# Antibody substitutions against an archaeal HTH domain-containing protein

The target was a helix-turn-helix (HTH) domain-containing protein from an Altiarchaeales archaeon. The site, rich in lysine and arginine, spanned helix, loop and strand segments, and the binder was an antibody Fv. All structures and outcomes described here were computed, and none was measured experimentally.

Target sequence: MKSELSPIDNAIVKTIKDARRPISTYKLAKETKLSWSTVNSHCYKLKSFGILDMMSKRTPFGQKKMLWSVVKRR

Starting Fv: VH: QVQLVQSGAEVKKPGASVKVSCKASGYTFTDYYMNWVRQAPGQGLEWMGWIYPEIGRTNYAQKVQGRVTMTADTSTSTAYMDLRSLRSDDTAVYYCARESRTSSPDDYGYRFVWGQGTTVTVSS VL: DIVMTQTPLSLSVTPGQPASISCKSSQSLLDSDGFTYLYWYLQKPGQPPQLLIYEASNRASGVPDRFSGSGSGTDFTLKISRVEAEDVGIYYCMQDLDDRYTFGQGTKVEIK

In silico complex, binder last:
């Protein structure tokens, strides 16, 4: 059964909607003033609900970073 | 399959206004940012602004701020760019360009789908 | 708005020779997320612009390896190791650090 969105979930979704481009977990944590781990777990939950989409890319040093956006319809 | 079809060429006098249309098909119109970019004869590309059709949110280039209005009609999947107080240096080809977004690492919204362009000529 | 300055504005190149285009931004394009929001496009005659390089140094899918991008902060370079006839057109750098795209003036590359 799908639970209601928490205040943390709503803050995360609003921040991602306000960003025009996909936003990293790190930057999202900075903007929401939440810990990286809190943002990470909530983003994966929101992905499982079909609210967020995720992509990855690598920094110049090879670090893989996850970028979050709101799911777009086709 | 994704297609952007723009309205036809326009000839205007200084001080007039022009409204260019961009009809979209082949995708969910409200889910993607629509950009407007112009190119004066023999010159480079100049970004004018974007609109997010779902909520009508816009962002305009500083050079055209105050003279441009971008709108979207979601019932017809059509974006519009209205440029007022035209000057001779507004003579250009005007393009609509949809931002492309995928989960691919090398396609983060920076591959555009372009309309065919609309020539606007401003002369006295 | 962030100003993007390209040099040269025009290049005439013998086929098979290298070409180099400089792009300078009025402020650093490195964001706090560790990425540099600098892009290179090629507009071939009669065609819309196509993406060549994203995030300063990464070739877009389908772009030949003779194209390379480098630089950081405010100073960026696009290099073509061996110019071919199909490479003619206008090259642009572009930034998207601040949700307001700005292009360089363009560099027209021609074959002599």
């Amino acid at each position: 059964m799908k639970s209601e969105l928490s205040p943390i979930d709503n803050a995360i979704v609003k921040t991602i909607k306000d960003a025009r481009r996909p936003i990293s977990t790190y930057k999202l944590a900075k903007e929401t003033k939440l810990s990286w781990s809190t943002v990470n777990s909530h983003c994966y939950k929101l992905k499982s609900f079909g609210i967020l989409d995720m992509m990855s890319k690598r920094t110049p040093f090879g670090q893989k970073k996850m970028l979050w956006s709101v799911v777009k319809r086709r | 399959q994704v297609q952007l079809v723009q309205s036809g060429a326009e000839v205007k006098k200084p001080g007039a206004s022009v409204k260019v249309s961009c009809k979209a098909s082949g995708y969910t119109f409200t889910d993607y940012y629509m950009n407007w970019v112009r190119q004066a004869p023999g010159q480079g590309l100049e970004w004018m602004g974007w609109i997010y059709p779902e909520i009508g949110r816009t962002n305009y280039a500083q050079k055209v701020q105050g003279r441009v209005t971008m709108t979207a009609d979601t019932s017809t999947s059509t974006a519009y760019m209205d440029l007022r107080s035209l000057r001779s240096d507004d003579t250009a080809v005007y393009y609509c360009a949809r931002e492309s977004r995928t989960s691919s690492p090398d396609d983060y919204g920076y591959r555009f789908v372009w309309g065919q362009g609309t020539t606007v000529t401003v002369s006295s | 708005d962030i100003v993007m300055t390209q040099t040269p504005l025009s290049l005439s190149v013998t086929p098979g020779q290298p070409a180099s285009i400089s792009c300078k931004s009025s402020q650093s394009l490195l964001d706090s997320d560790g990425f540099t929001y600098l892009y290179w496009y090629l507009q071939k005659p009669g065609q819309p612009p196509q993406l060549l390089i994203y995030e300063a140094s990464n070739r877009a899918s389908g772009v030949p390896d003779r194209f390379s991008g480098s630089g950081s902060g405010t100073d960026f370079t696009l290099k073509i190791s061996r110019v071919e006839a199909e490479d003619v057109g206008i090259y642009y750098c572009m930034q998207d650090l601040d949700d307001r795209y700005t292009f360089g003036q363009g560099t027209k590359v021609e074959i002599k």

Numbering is sequential along each chain. Binder residues carry the prefix VH or VL, and unprefixed residues belong to the target. The starting Fv contacted Arg20 and Arg21 in one loop, the strand residues between Met55 and Lys65, and Lys72 and Arg73 near the C terminus. Each mutant was made from, and compared with, the baseline, meaning the best design up to that point.

## 1. VH 33 and 108

The mutant with VH tyrosine 33 to aspartate and VH tyrosine 108 to threonine seemed, in the prediction, to bind less strongly than the baseline. The tyrosines had rested against Arg20 and Met55, respectively. Smaller polar residues may have supplied too little surface, but the mutant could not be placed reliably.

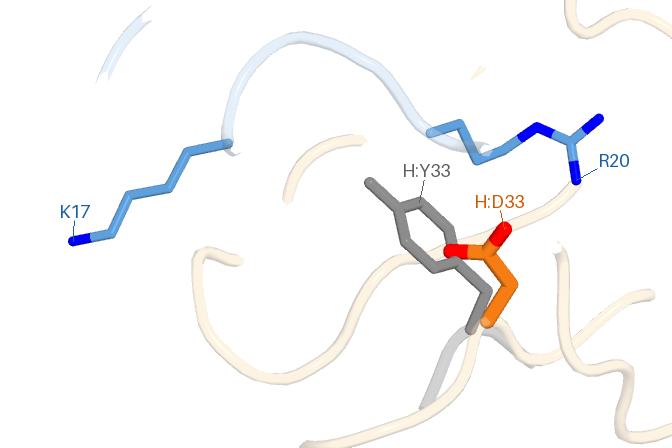
VH tyrosine 33 to aspartate near Lys17 and Arg20, overlaid on the earlier pose, with the old side chain gray, the new one orange and target residues blue. In every panel, a dashed line is a polar contact in that particular model; only those that persist from model to model count as bonds in the text.

## 2. VH 101 and 108

For VH arginine 101 to glutamine with VH tyrosine 108 to valine, the model expected binding to fall. In CDR-H3, the arginine had hydrogen-bonded to the Arg20 backbone and the tyrosine had covered Met55. The new pose was too uncertain to show which change mattered.

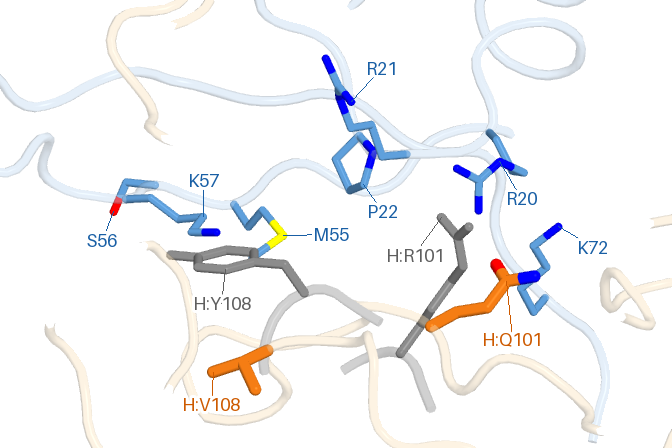
VH arginine 101 to glutamine and VH tyrosine 108 to valine, with Arg20, Met55 and neighboring target residues.

## 3. VH 32 and 33

VH tyrosine 32 to tryptophan with VH tyrosine 33 to glutamine appeared detrimental to predicted binding. VH Tyr32 had only grazed Lys72, Arg73 and Arg74, whereas VH Tyr33 lay against Arg20. Losing the latter ring was a plausible cause, although no dependable pose emerged.

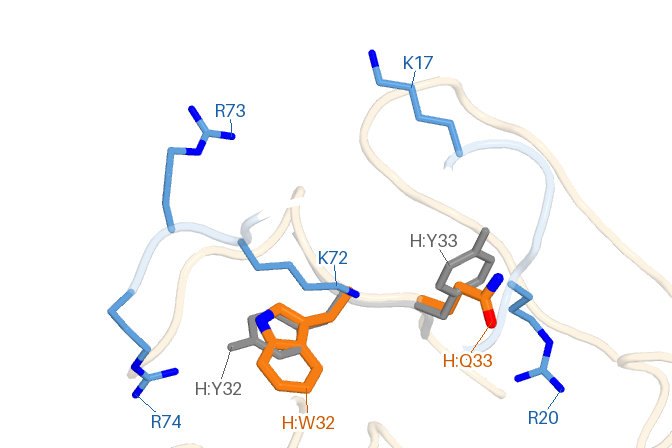
VH tyrosine 32 to tryptophan and VH tyrosine 33 to glutamine, overlaid on the earlier pose near Arg20, Lys72 and Arg73.

## 4. VH 31 and 33

Combining VH aspartate 31 to glutamate with VH tyrosine 33 to aspartate seemed to weaken modelled binding. VH Asp31 had formed a hydrogen bond with Lys72 and a salt bridge with Arg73. The pose was again unresolved, and added negative charge apparently did not make up for the lost ring.

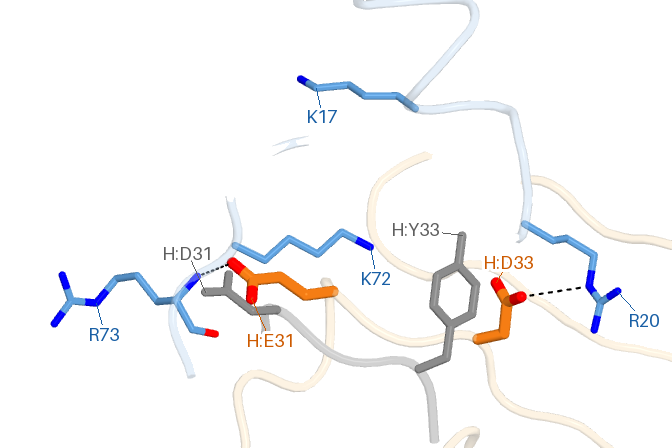
VH aspartate 31 to glutamate and VH tyrosine 33 to aspartate, with Lys17, Arg20, Lys72 and Arg73.

## 5. VH 27, VL 35 and 55

For VH tyrosine 27 to aspartate, VL phenylalanine 35 to tyrosine and VL glutamate 55 to glutamine, binding was expected to drop. VH Tyr27 had only brushed Arg74, but VL Phe35 had lain against Lys57, Arg58, Thr59 and Lys65, and VL Glu55 had paired with Lys57. Neutralizing that acid may have been costly, though the mutant lacked a trustworthy pose.

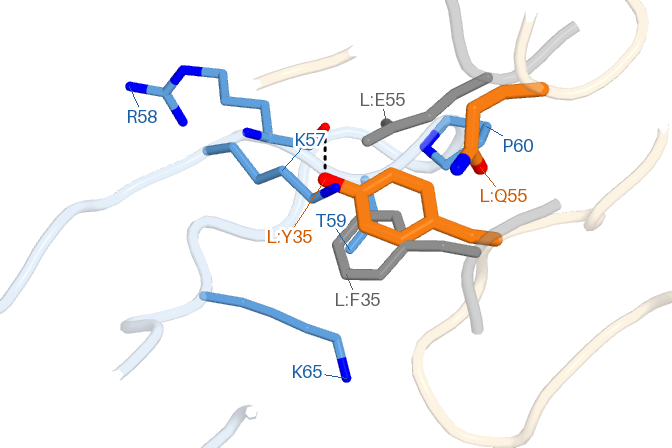
VL phenylalanine 35 to tyrosine and VL glutamate 55 to glutamine, with Lys57 to Pro60 and Lys65.

## 6. VL 37 and 56

VL tyrosine 37 to arginine with VL alanine 56 to valine appeared beneficial to predicted binding, and both were carried forward. The local contacts did not explain this: the arginine gave up a hydrogen bond to Arg21 and sat near the like-charged Lys57, while VL 56 made no steady contact in either form.

Elsewhere, VH Tyr33 gained a hydrogen bond to the Asp18 backbone and VL Asp33 gained bonds to Ser24 and Lys65, while VH Asp31 lost its bond to the Arg73 backbone. A favorable shift in the pose may have been responsible.

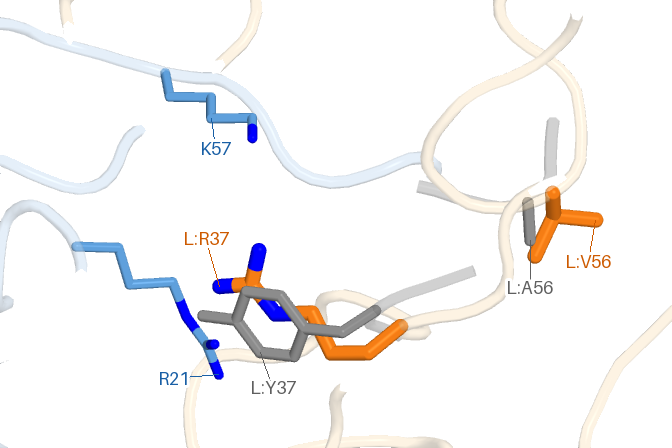
VL tyrosine 37 to arginine and VL alanine 56 to valine, with Arg21 and Lys57.

## 7. VH 33, 52 and 109, VL 39

The mutant with VH tyrosine 33 to phenylalanine, VH tyrosine 52 to asparagine, VH glycine 109 to glutamate and VL tyrosine 39 to glutamine was predicted to bind more strongly and became the baseline. The phenylalanine lost the hydroxyl's bond to Asp18 but spread its ring over Asp18, Ala19 and Arg20. In CDR-H2, the asparagine replaced a marginal contact with hydrogen bonds to Asp18 and the Lys17 backbone.

The glutamate reached Arg21 and formed a salt bridge with Lys57, where glycine had made no steady contact. VL 39 remained outside the interface. Credit could not be divided among these substitutions.

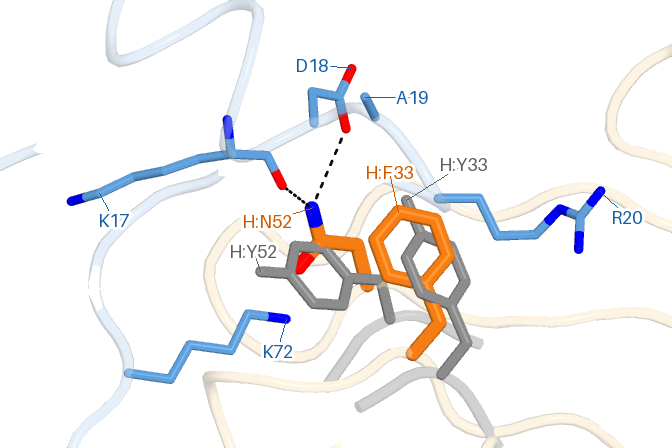
VH tyrosine 33 to phenylalanine and VH tyrosine 52 to asparagine, with Lys17 to Arg20 and Lys72.

## 8. VH 101 and 108

For VH arginine 101 to tyrosine with VH tyrosine 108 to isoleucine, the model expected binding to rise, and both were retained. The arginine had by then been sitting near Lys72, so the tyrosine probably relieved repulsion while covering Pro22 and Met55. The isoleucine contacted both Met55 and Leu67, and its backbone hydrogen-bonded to Lys57. VH Asp106 also gained hydrogen bonds to Ser56 and Arg58, although VH Glu109 lost its salt bridge.

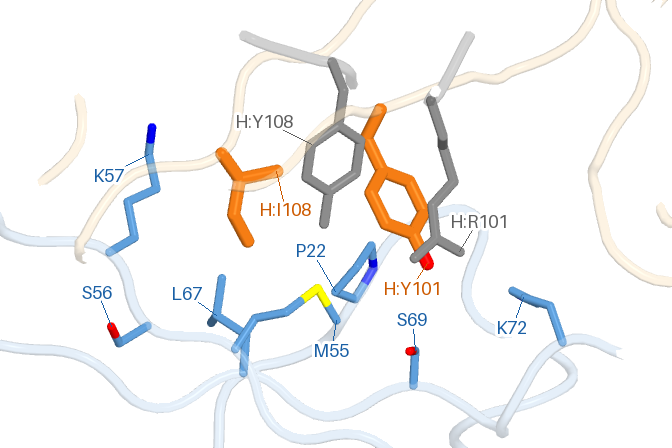
VH arginine 101 to tyrosine and VH tyrosine 108 to isoleucine near Pro22, Met55, Leu67 and Lys72, with the earlier binder overlaid on the new pose.

## 9. VH 54 and VL 31

VH glutamate 54 to valine with VL aspartate 31 to asparagine appeared highly detrimental to predicted binding. These acids had formed salt bridges with Lys17 and Lys27, respectively. No reliable pose remained, suggesting that at least one charge pair helped to position the Fv.

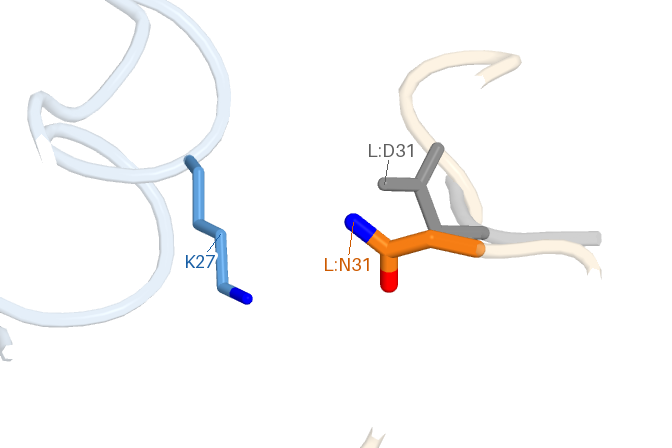
VL aspartate 31 to asparagine, with Lys27.

## 10. VH 54, 55 and 107

The mutant with VH glutamate 54 to aspartate, VH isoleucine 55 to serine and VH aspartate 107 to glycine seemed to bind less strongly in the model. The shorter acid scarcely reached Lys17, and the serine traded packing against Asp18 for a hydrogen bond. The glycine lost a salt bridge with Lys57 and a backbone bond with Ser56. Neighboring VH Asp106 also lost bonds to Ser56 and Lys64, suggesting a looser hold on the strand.

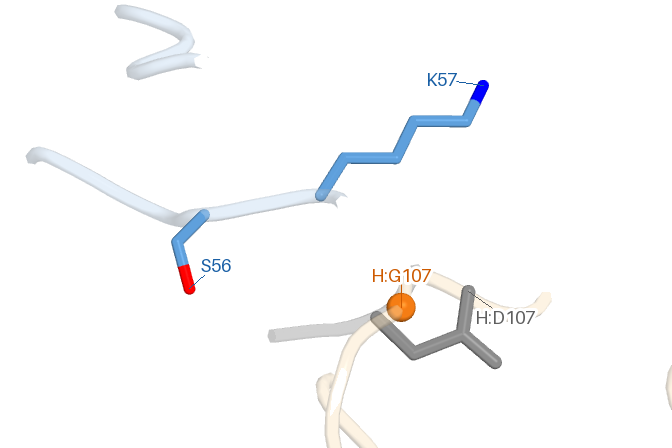
VH aspartate 107 to glycine, with Ser56 and Lys57.

## 11. VH 57, 101 and 108

For VH arginine 57 to histidine, VH tyrosine 101 to tryptophan and VH isoleucine 108 to valine, binding was expected to increase, and all three entered the baseline. The histidine gave up a salt bridge with Asp18 but still hydrogen-bonded to it and lay against it. The tryptophan left Met55 and spanned Arg21, Pro22 and Lys72, whose aliphatic portions can suit a broad ring. The valine preserved the isoleucine's contacts, so its effect in mutant 2 may have depended on the surrounding residues.

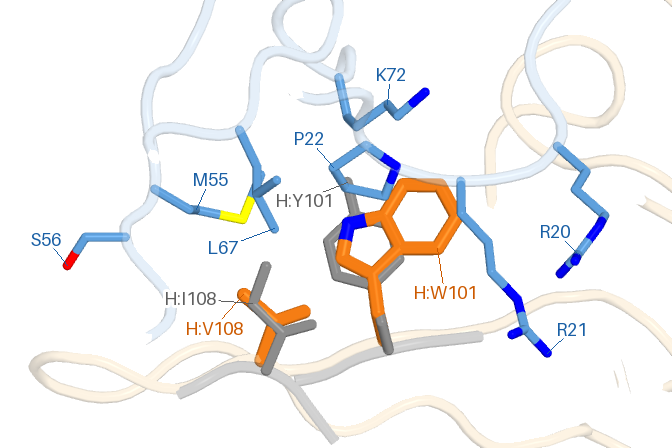
VH tyrosine 101 to tryptophan and VH isoleucine 108 to valine, with Arg21, Pro22, Met55, Leu67 and Lys72.

## 12. VH 32 and 33

VH tyrosine 32 to methionine with VH phenylalanine 33 to leucine appeared unfavorable for predicted binding. The methionine maintained contact with Lys72, but the leucine held only Arg20, leaving Asp18 and Ala19. VH Asp31 also lost its hydrogen bond to Lys72. Hydrophobicity alone seemed insufficient to replace the rings.

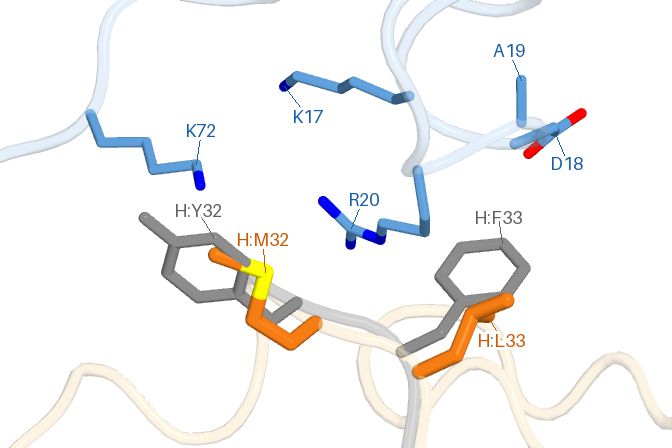
VH tyrosine 32 to methionine and VH phenylalanine 33 to leucine, with Lys17 to Arg20 and Lys72.

## 13. VH 101 and 110, VL 33 and 101

The mutant with VH tryptophan 101 to arginine, VH tyrosine 110 to serine, VL aspartate 33 to glutamate and VL tyrosine 101 to proline was predicted to bind far less strongly. The arginine bonded to the Arg20 backbone but brought positive charge back beside Lys72. The serine lost contact with Arg21, and the proline lost the hydrogen bond and most packing with Arg20. The glutamate kept Ser24 and Lys65 but not Lys27. Stripping aromatic cover from the arginine loop probably contributed.

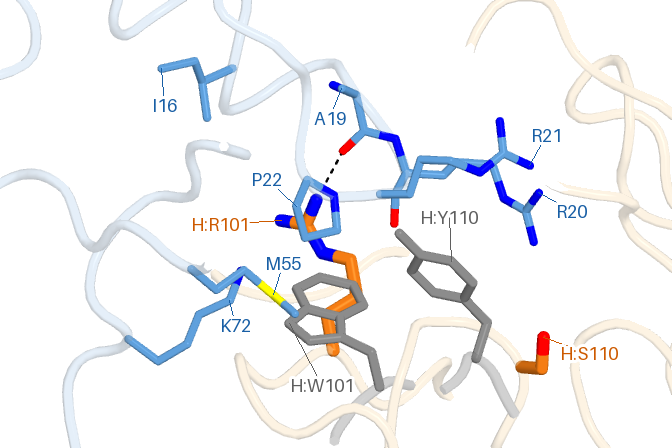
VH tryptophan 101 to arginine and VH tyrosine 110 to serine, with Arg20, Arg21, Pro22 and Lys72.

## 14. VH 33 and 57

For VH phenylalanine 33 to isoleucine with VH histidine 57 to methionine, the model expected binding to fall. Like leucine, the isoleucine contacted only Arg20. The methionine could not replace the histidine's hydrogen bond to Asp18, and VH Asn52 lost its own bond to that residue. Weaker engagement of Asp18 was the likely cost.

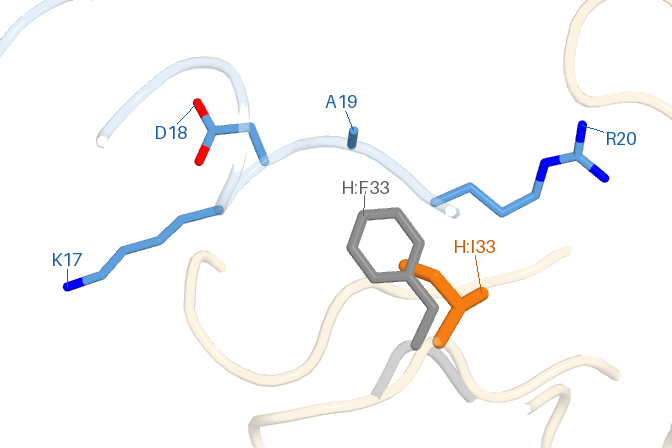
VH phenylalanine 33 to isoleucine, with Lys17 to Arg20.

## 15. VH 52 and 57

VH asparagine 52 to leucine with VH histidine 57 to arginine appeared strongly detrimental to predicted binding. The leucine lost the hydrogen bonds to Lys17 and Asp18, while the arginine still lay against Asp18 and bonded to its backbone. VH Phe33 and VH Ile55 also withdrew from Asp18. Because earlier baselines had tolerated this arginine, the leucine was the likelier cause, although it was not tested alone.

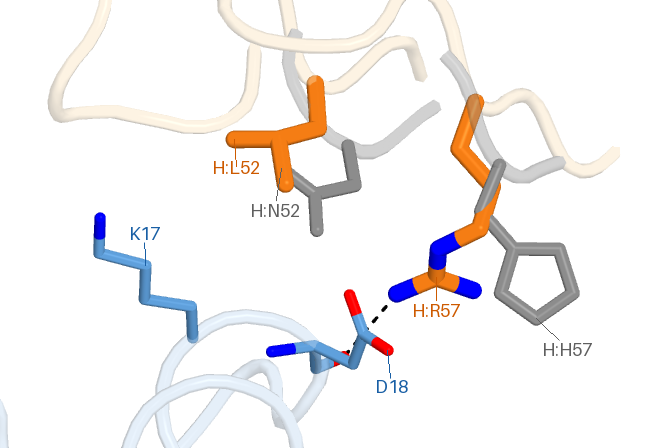
VH asparagine 52 to leucine and VH histidine 57 to arginine, with Lys17 and Asp18.

## Final design and target preferences

Mutant 11, which accumulated the changes from mutants 6, 7 and 8, was the best overall. It had a confidently modelled interface and was predicted to bind far better than the starting Fv.

Final Fv: VH: QVQLVQSGAEVKKPGASVKVSCKASGYTFTDYFMNWVRQAPGQGLEWMGWINPEIGHTNYAQKVQGRVTMTADTSTSTAYMDLRSLRSDDTAVYYCARESWTSSPDDVEYRFVWGQGTTVTVSS VL: DIVMTQTPLSLSVTPGQPASISCKSSQSLLDSDGFTRLQWYLQKPGQPPQLLIYEVSNRASGVPDRFSGSGSGTDFTLKISRVEAEDVGIYYCMQDLDDRYTFGQGTKVEIK

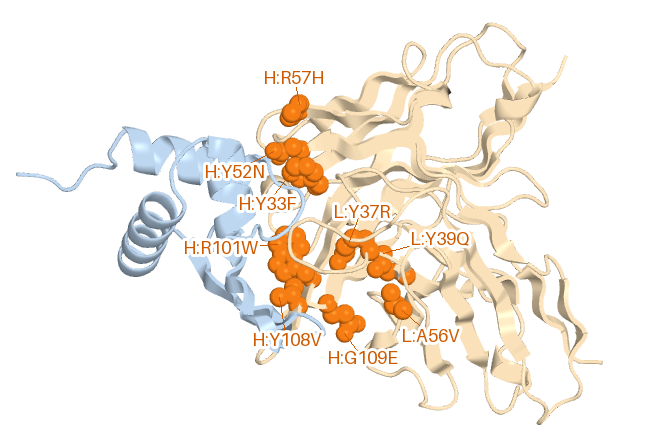
The final complex, with the target pale blue, the binder pale orange and side chains differing from the start as orange spheres.

Because substitutions were always combined, preferences at single positions remained inferences. Around the Arg20–Pro22 loop, the predictions favored aromatic side chains: VH Phe33, VH Trp101, VH Tyr110 and VL Tyr101. Beside Asp18 they favored hydrogen-bonding residues, VH Asn52 and VH His57. On the strands, a branched hydrophobic residue at VH 108 suited Met55 and Leu67, while VL Phe35 covered Lys57 to Thr59.

The predictions also favored keeping acids opposite the target's basic residues: VH Glu54 at Lys17, VL Asp31 and VL Asp33 at Lys27, VH Asp107 and VL Glu55 at Lys57, VH Asp106 at Arg58 and Lys64, and VH Asp31 at Arg73. VH Glu99, VL Asp96 and VL Asp99 served Arg20 and Arg21 throughout but were never varied.

Designs fared worse in the model when they neutralized or resized these acids, removed the ring at VH 33, made VH 52 or VH 57 nonpolar, or returned arginine to VH 101. VL Arg37, retained despite neighboring positive charge, remained an unexplained exception to the preference for complementary charge.